# A nanobody against a ribonuclease P protein component

One arginine stands out at this site on the ribonuclease P protein component from Hyphomicrobiales: it follows three hydrophobic residues on a strand, setting a positive charge beside a nonpolar patch. The structures and outcomes described here were all computed, and none was measured.

Target sequence: MAMVSEPQDFARKLRRQATKPEDILWELVRNRRINGLKFRRQAPLLAYTVDFLCFERKLAIEIDGNQHLADRDYDAARSVEIESHGFVLIRFRNEEVLNDRDAVVAKIRAAAEAI

Starting nanobody sequence: QVQLQESGGGLVQAGGSLRLSCAASGGTLSIGSVAWFRQAPGKAREFAAGIGIRIPLTDYEDSVKGRFTISRDNAKNTMYLQMNSLKPEDTAVYYCAAQRGGGITPSGSEGYYDYWGKGTQVTVSS

A model of the two together, with the target as the first chain:
Amino acid sequence: MAMVSEPQDFARKLRRQATKPEDILWELVRNRRINGLKFRRQAPLLAYTVDFLCFERKLAIEIDGNQHLADRDYDAARSVEIESHGFVLIRFRNEEVLNDRDAVVAKIRAAAEAI
Amino acid sequence: QVQLQESGGGLVQAGGSLRLSCAASGGTLSIGSVAWFRQAPGKAREFAAGIGIRIPLTDYEDSVKGRFTISRDNAKNTMYLQMNSLKPEDTAVYYCAAQRGGGITPSGSEGYYDYWGKGTQVTVSS
Repeated sequence: MAMVSEPQDFARKLRRQATKPEDILWELVRNRRINGLKFRRQAPLLAYTVDFLCFERKLAIEIDGNQHLADRDYDAARSVEIESHGFVLIRFRNEEVLNDRDAVVAKIRAAAEAI
Repeated sequence: QVQLQESGGGLVQAGGSLRLSCAASGGTLSIGSVAWFRQAPGKAREFAAGIGIRIPLTDYEDSVKGRFTISRDNAKNTMYLQMNSLKPEDTAVYYCAAQRGGGITPSGSEGYYDYWGKGTQVTVSS
């Protein structure tokens, strides 16, 4: 009786694959797993939304998909504005998050401790 | 506006060392991170090493880890790349690059770098 819902299953799988680096990074930072710090996913910050935010340390994290931003001047102005309010913004490539999770955690920890 | 000038390139035998310098001038206050990229003959330009301005954390491409050391002298607006144990595969034009914002550049998507130097040639002979 049960037909495999291949199209729905494929679409769900494709969506998961399209956000896989963000999901991986979330698993690394959620539940205070890094130095007991609280990260929020898709968090508002000024007029913007960042992929992850630890407000306590003013540390924002973004995953740089190859064509993440349409306008470099906009991205630069956004980054400068965020940092002018005391936040540190760090970026990871998809490949780093996929392939070297220990390095990602180490960089996040080091950034939080240096602030 | 921001100008970057590389120096220190040259010819060196395998196993030797070079120190590259990148002097920044102009409106540098918005610079959040700086990096070295390199382009070998016939290849795409690739990230080699980067360092943040406010938080001086470093990142290195795997093939140069342990051999290259990036550093900064903030008072002189100058970045350095100490290259030790050089190999023929390190032969490339080395470019200094700077990014507005971003306290750390964990690795180089070159599209995020707003200012580029003209490059300096490093040639490592066998």

Numbering runs sequentially along each chain, without an antibody scheme. Every replacement was in the nanobody, and each mutant was built from and compared with the best design so far.

## CDR3 and the neighboring loops

In our computational screen, p.Ile55Leu + p.Tyr112Trp was predicted to leave binding about the same. In CDR2, Leu55 kept the target's Val88 and exchanged Ala114 for Ala111. In CDR3, Tyr112 had rested against the target's Asp64, Asp75 and Arg91, with a backbone hydrogen bond to Arg72. Tryptophan met Asp64, His68, Leu69 and Arg93 instead, perhaps an even trade. The starting design was retained.

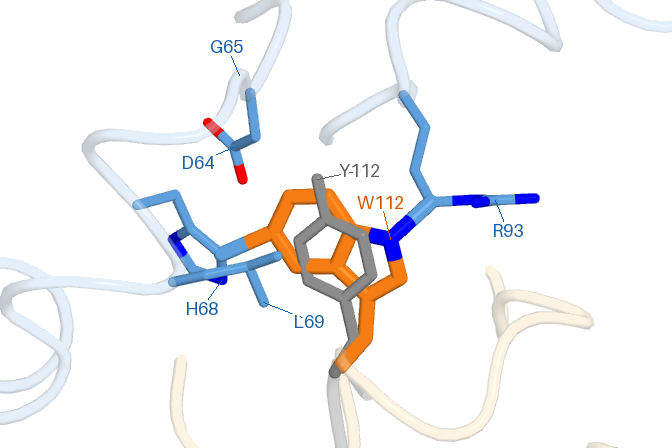
p.Tyr112Trp near the target's Asp64, His68, Leu69 and Arg93, with the old binder laid onto the new pose, the old side chain gray, the new one orange and target residues blue. Throughout, dashed lines are the polar contacts of just the one model drawn; the discussion ignores those that don't recur across predictions.

Predicted binding under p.Ser30Met + p.Asp114Trp was impaired. Position 30 in CDR1 made no stable contact either way. In CDR3, Asp114 had formed a salt bridge with the target's Arg72, whereas tryptophan lay against Asp73. Losing an acid beside that arginine was a plausible cost.

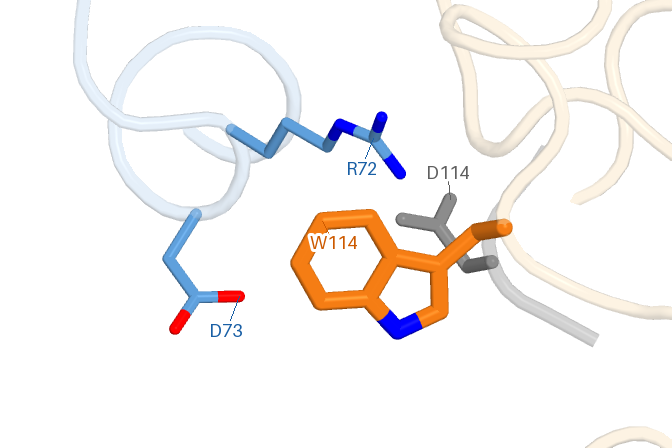
p.Asp114Trp with the target's Arg72 and Asp73.

The pair p.Ile104Lys + p.Asp114Val was predicted to be unfavorable for binding. It put a charge where CDR3's Ile104 had touched the target's hydrophobic Ile90, and removed the acid facing Arg72. Either could have hurt, but the mutant could not be placed reliably, so its contacts were unknown.

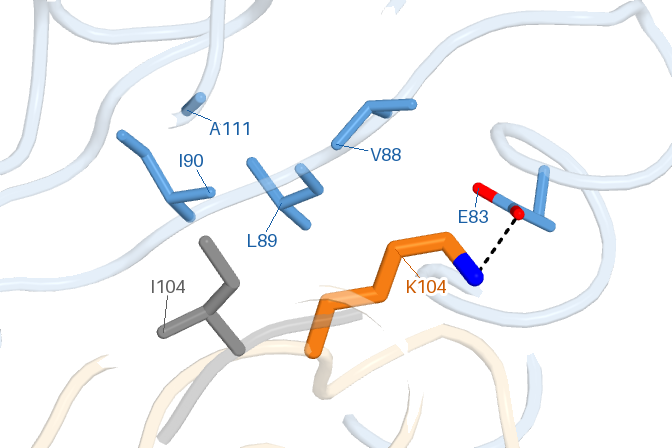
p.Ile104Lys with the target's Val88, Leu89 and Ile90.

The model rated p.Gly103Val + p.Ser109Thr, both in CDR3, an upgrade to binding. Gly103 had made backbone hydrogen bonds to the target's Glu83 and Leu89, whereas valine nestled against Leu89 and Arg91. Ser109 had only grazed the target's Asp64, and threonine reached Leu69. Both replacements added nonpolar surface beside a leucine, which probably helped. This mutant became the best design so far.

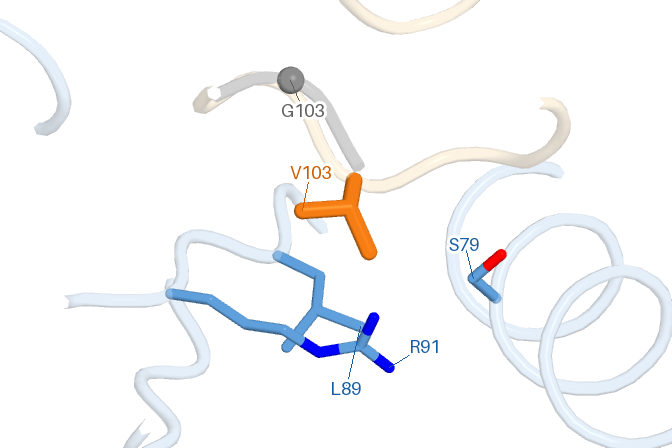
p.Gly103Val with the target's Ser79, Leu89 and Arg91, the old binder laid onto the new pose.

## CDR3 along the strand and helix

The computed binding call for p.Ile104Pro + p.Gly111Ile was a loss. Ile104 had by now covered the target's Val88 and Ile90 and shared a backbone hydrogen bond with Leu89. Proline, which lacks a backbone NH, merely brushed Glu83 and Leu89. Ile111 leaned on the target's Leu69 and Arg72, which glycine had hardly reached, and the nanobody's Ser107 gained a hydrogen bond to Asp64. These gains apparently could not offset the lost strand contacts.

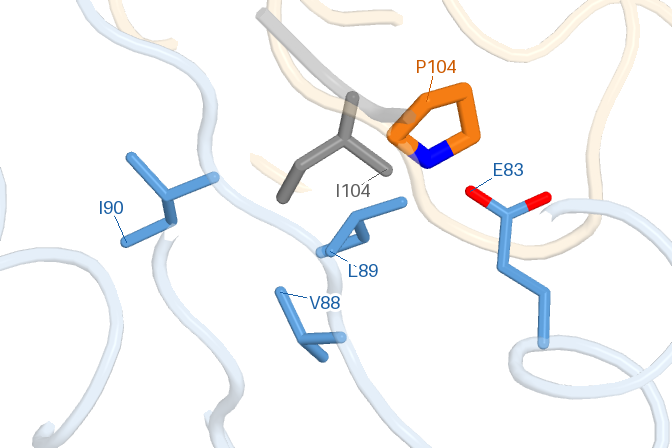
p.Ile104Pro with the target's Val88, Leu89 and Ile90.

The screen predicted essentially unchanged binding for p.Tyr112Phe + p.Asp114Glu, which was not kept. Tyr112 had contacted the target's Asp64 and Leu69 and hydrogen-bonded to the Gly65 backbone, while phenylalanine settled against Gln67, Asp75 and Arg91. Glu114 still touched the target's Arg72, but without the salt bridge. Neither the hydroxyl nor that bridge seemed indispensable here.

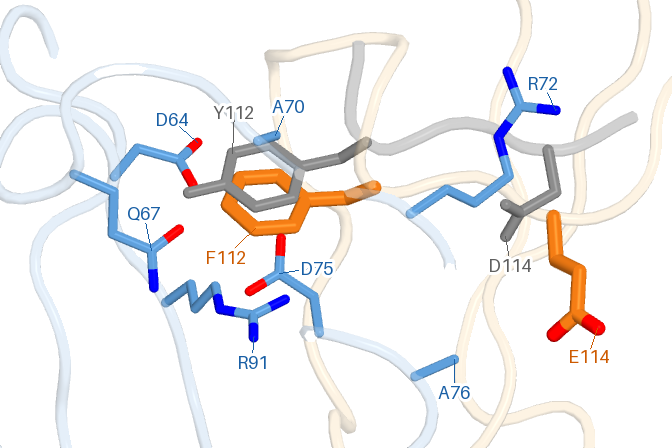
p.Tyr112Phe + p.Asp114Glu with the target's Gln67, Arg72, Asp75 and Arg91.

Modelled binding under p.Ser107Gly + p.Tyr112Glu was impaired. Ser107 had skimmed the target's Asp64 and Arg91. Glycine made a backbone hydrogen bond to the target's Arg93, and Glu112 gave up the tyrosine's contacts for a salt bridge with that same arginine. The nanobody shifted, and Val103 lost its side-chain contacts with Leu89 and Arg91, as Ile104 did with Val88. The new polar bonds seemed a poor exchange for that packing.

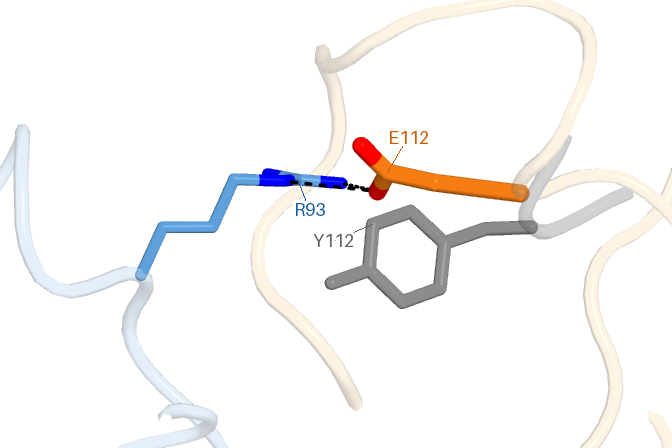
p.Tyr112Glu with the target's Arg93, the old binder laid onto the new pose.

The combination p.Val103Gly + p.Tyr112Phe was computed to be unfavorable for binding. Gly103 made only glancing contact with the target's Ser79, Glu83 and Leu89. Phe112 kept Asp64 and Leu69 and added His68, but lost the bond to Gly65. Since phenylalanine had been tolerated earlier, the missing valine was the likelier cause.

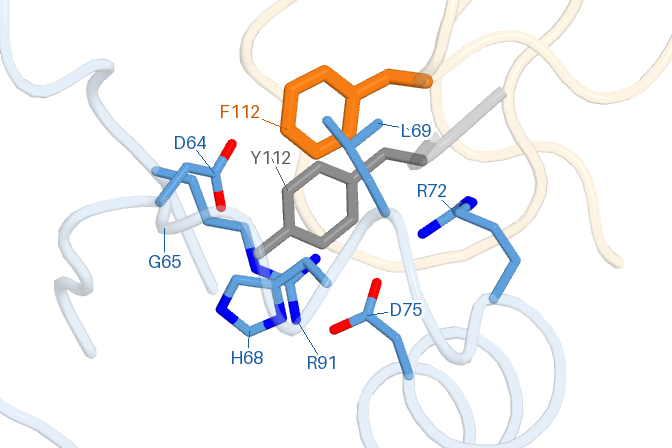
p.Tyr112Phe with the target's Asp64, Gly65, His68 and Leu69.

## CDR2 and CDR3 across the site

The model treated p.Thr58Leu + p.Thr105Gln as neutral for binding, and the pair was not adopted. In CDR2, Leu58 lost threonine's backbone hydrogen bond to the target's Lys107. In CDR3, Gln105 preserved threonine's contact with the target's Ile90 and its bond to the Arg91 backbone, and added Phe92. Glutamine thus appeared able to do threonine's job.

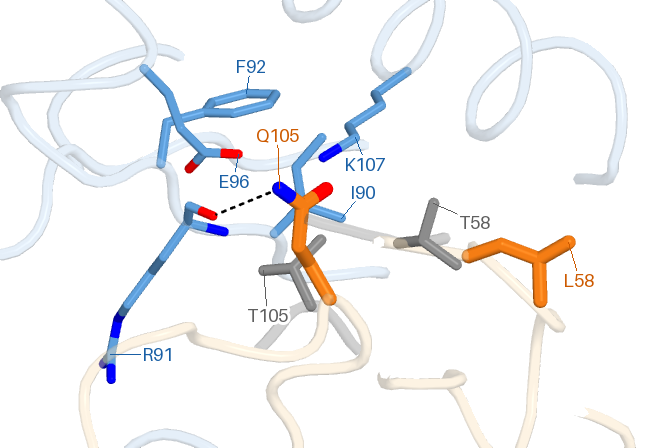
p.Thr105Gln + p.Thr58Leu with the target's Ile90, Arg91, Phe92 and Lys107.

The predicted call for p.Asp59Glu + p.Thr105Ser was a large loss of binding. CDR2's Asp59 had paired with the target's Arg93, despite lying near the like-charged Glu96. The longer glutamate paired with Lys107 instead. Ser105 lost both Ile90 and the bond to Arg91, the pose moved, and the nanobody's Tyr112 left Leu69. Serine may have been too small to pack as threonine and glutamine had.

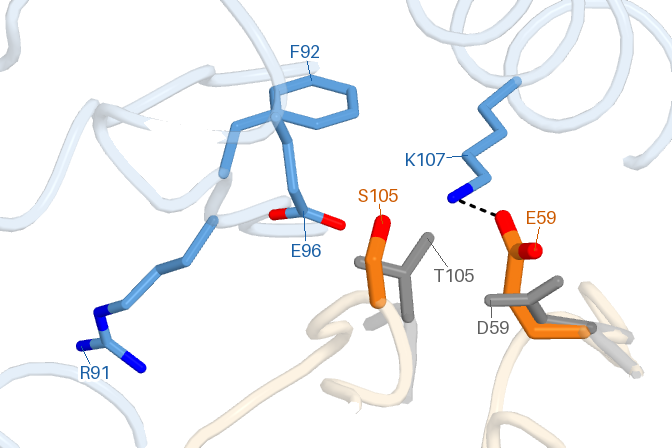
p.Asp59Glu + p.Thr105Ser with the target's Arg91, Glu96 and Lys107, the old binder laid onto the new pose.

In the screen, p.Tyr112Pro + p.Tyr113Asp was predicted to weaken binding greatly. It removed two CDR3 rings, including the one against the target's Asp64 and Leu69. Tyr113 had made a backbone hydrogen bond to Arg72. Proline may have distorted the loop, but no trustworthy pose emerged to show what changed.

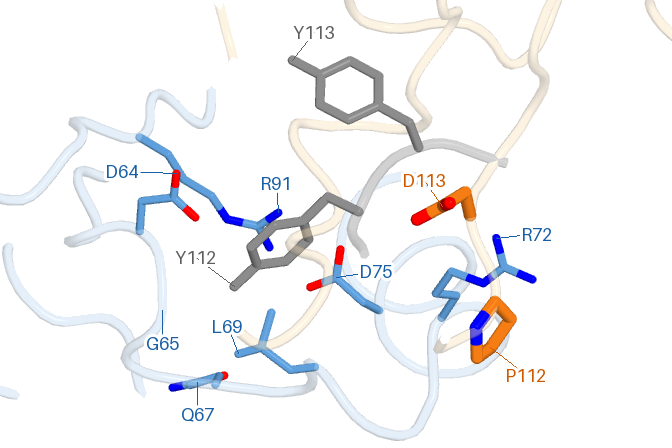
p.Tyr112Pro + p.Tyr113Asp with the target's Asp64, Leu69 and Arg72, the mutant laid onto the earlier design's pose.

Expected binding under p.Leu57Asp + p.Asp59Ser was impaired. Leu57 had lightly touched the target's Lys107, Ala110 and Ala111, and aspartate formed a salt bridge with Lys107. Ser59 lost the bridge to Arg93 and found no stable partner. Moving the acid within CDR2 came with a shifted pose that took Val103's side chain off the target's Leu89 and Arg91, a likely cost.

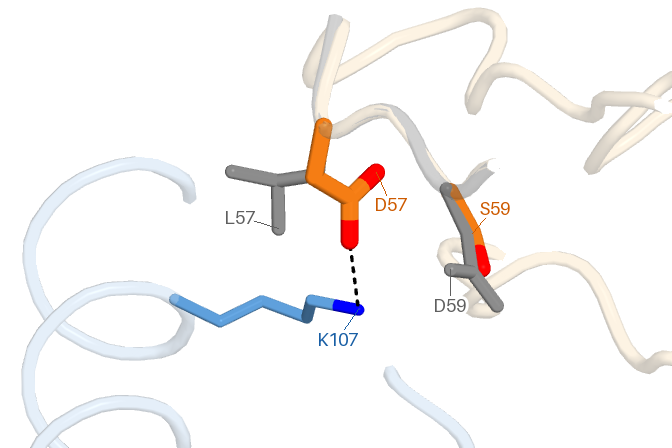
p.Asp59Ser + p.Leu57Asp with the target's Lys107, the old binder laid onto the new pose.

## Around the base and first half of CDR3

The pair p.Ser33Ala + p.Pro106Val was predicted to be favorable for binding and became the best design so far. Position 33 in CDR1 had no lasting contact before or after, and CDR3's Val106 lost proline's faint touch on the target's Arg91. Elsewhere, the nanobody's Ser30 gained a hydrogen bond to Glu83, Arg54 gained one to the Phe87 backbone, and Ile55 met Val88. The replaced residues' own contacts did not explain the gain, which may have come from altered loop shape.

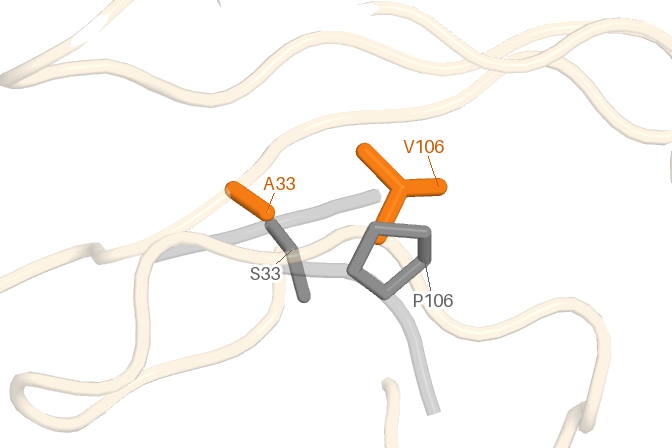
p.Pro106Val + p.Ser33Ala, with no target residue close enough to be drawn.

The model rated p.Ile55Leu + p.Gly101Thr a large downgrade to binding. Leu55 traded the target's Val88 and Ala114 for Ala111, while Thr101 in CDR3, like glycine, only skimmed the helix around Val80. Hydrogen bonds from the nanobody's Ser30, Arg54 and Arg100 disappeared, although new contacts arose, including a salt bridge from its Lys65 to the target's Asp100. Leu55 had been tolerated in the first mutant, so suspicion fell on threonine restricting the loop, though the backgrounds differed.

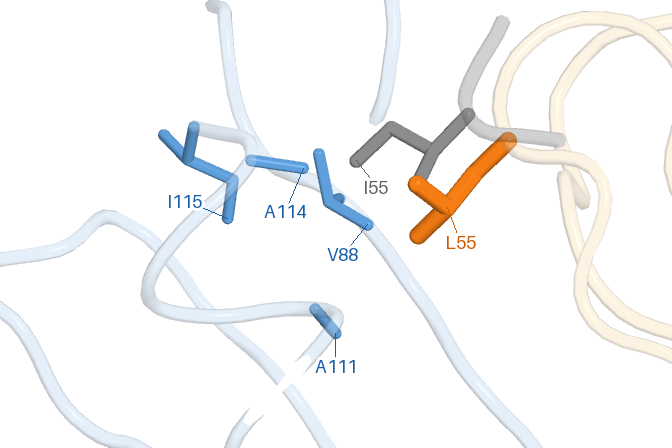
p.Ile55Leu with the target's Val88, Ala111 and Ala114.

The computed binding call for p.Gly102Val + p.Tyr112Phe was a large loss. In CDR3, Val102 kept glycine's backbone hydrogen bond to the target's Ser79 and added contacts with Ser79, Glu83 and Leu89. Phe112 stayed against His68, Leu69 and Arg72 but lacked tyrosine's hydrogen bond to Asp64. The nanobody's Ser30 and Arg100 also lost their bonds to Glu83 and Arg72. Crowding by valine, the missing hydroxyl, or both could have been responsible.

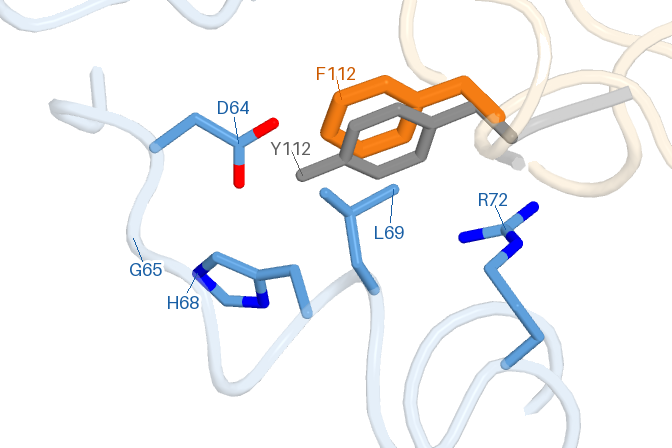
p.Tyr112Phe with the target's Asp64, His68, Leu69 and Arg72.

## The assembled interface

The best design overall carried p.Ser33Ala + p.Gly103Val + p.Pro106Val + p.Ser109Thr. It was predicted to bind far better than the starting nanobody, with moderate confidence in the modelled interface.

Final sequence: QVQLQESGGGLVQAGGSLRLSCAASGGTLSIGAVAWFRQAPGKAREFAAGIGIRIPLTDYEDSVKGRFTISRDNAKNTMYLQMNSLKPEDTAVYYCAAQRGGVITVSGTEGYYDYWGKGTQVTVSS

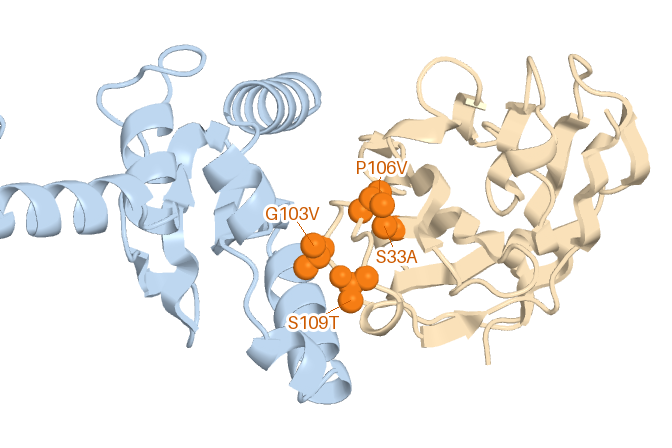
The whole final complex, with the target pale blue, the nanobody pale orange and the side chains that differ from the start shown as orange spheres.

Because replacements came in pairs, single-position lessons remained inferences. The predictions favored a CDR3 lying along the target's Val88 to Arg91 strand, with hydrophobic Val103 and Ile104, a backbone free to pair with Leu89, and threonine or glutamine at 105 to cover Ile90 and bond to Arg91. They also favored an aromatic residue at 112 near the target's Asp64 and Leu69, an acid at 114 facing Arg72, and, in CDR2, Ile55 against Val88 and Asp59 near Arg93 or Lys107.

The changes to avoid, on these predictions, were lysine or proline at nanobody position 104, serine at 105, loss of the ring at 112 or the acid at 114, and branched side chains in place of Gly101 or Gly102. New salt bridges were no bargain when they came at the expense of hydrophobic packing.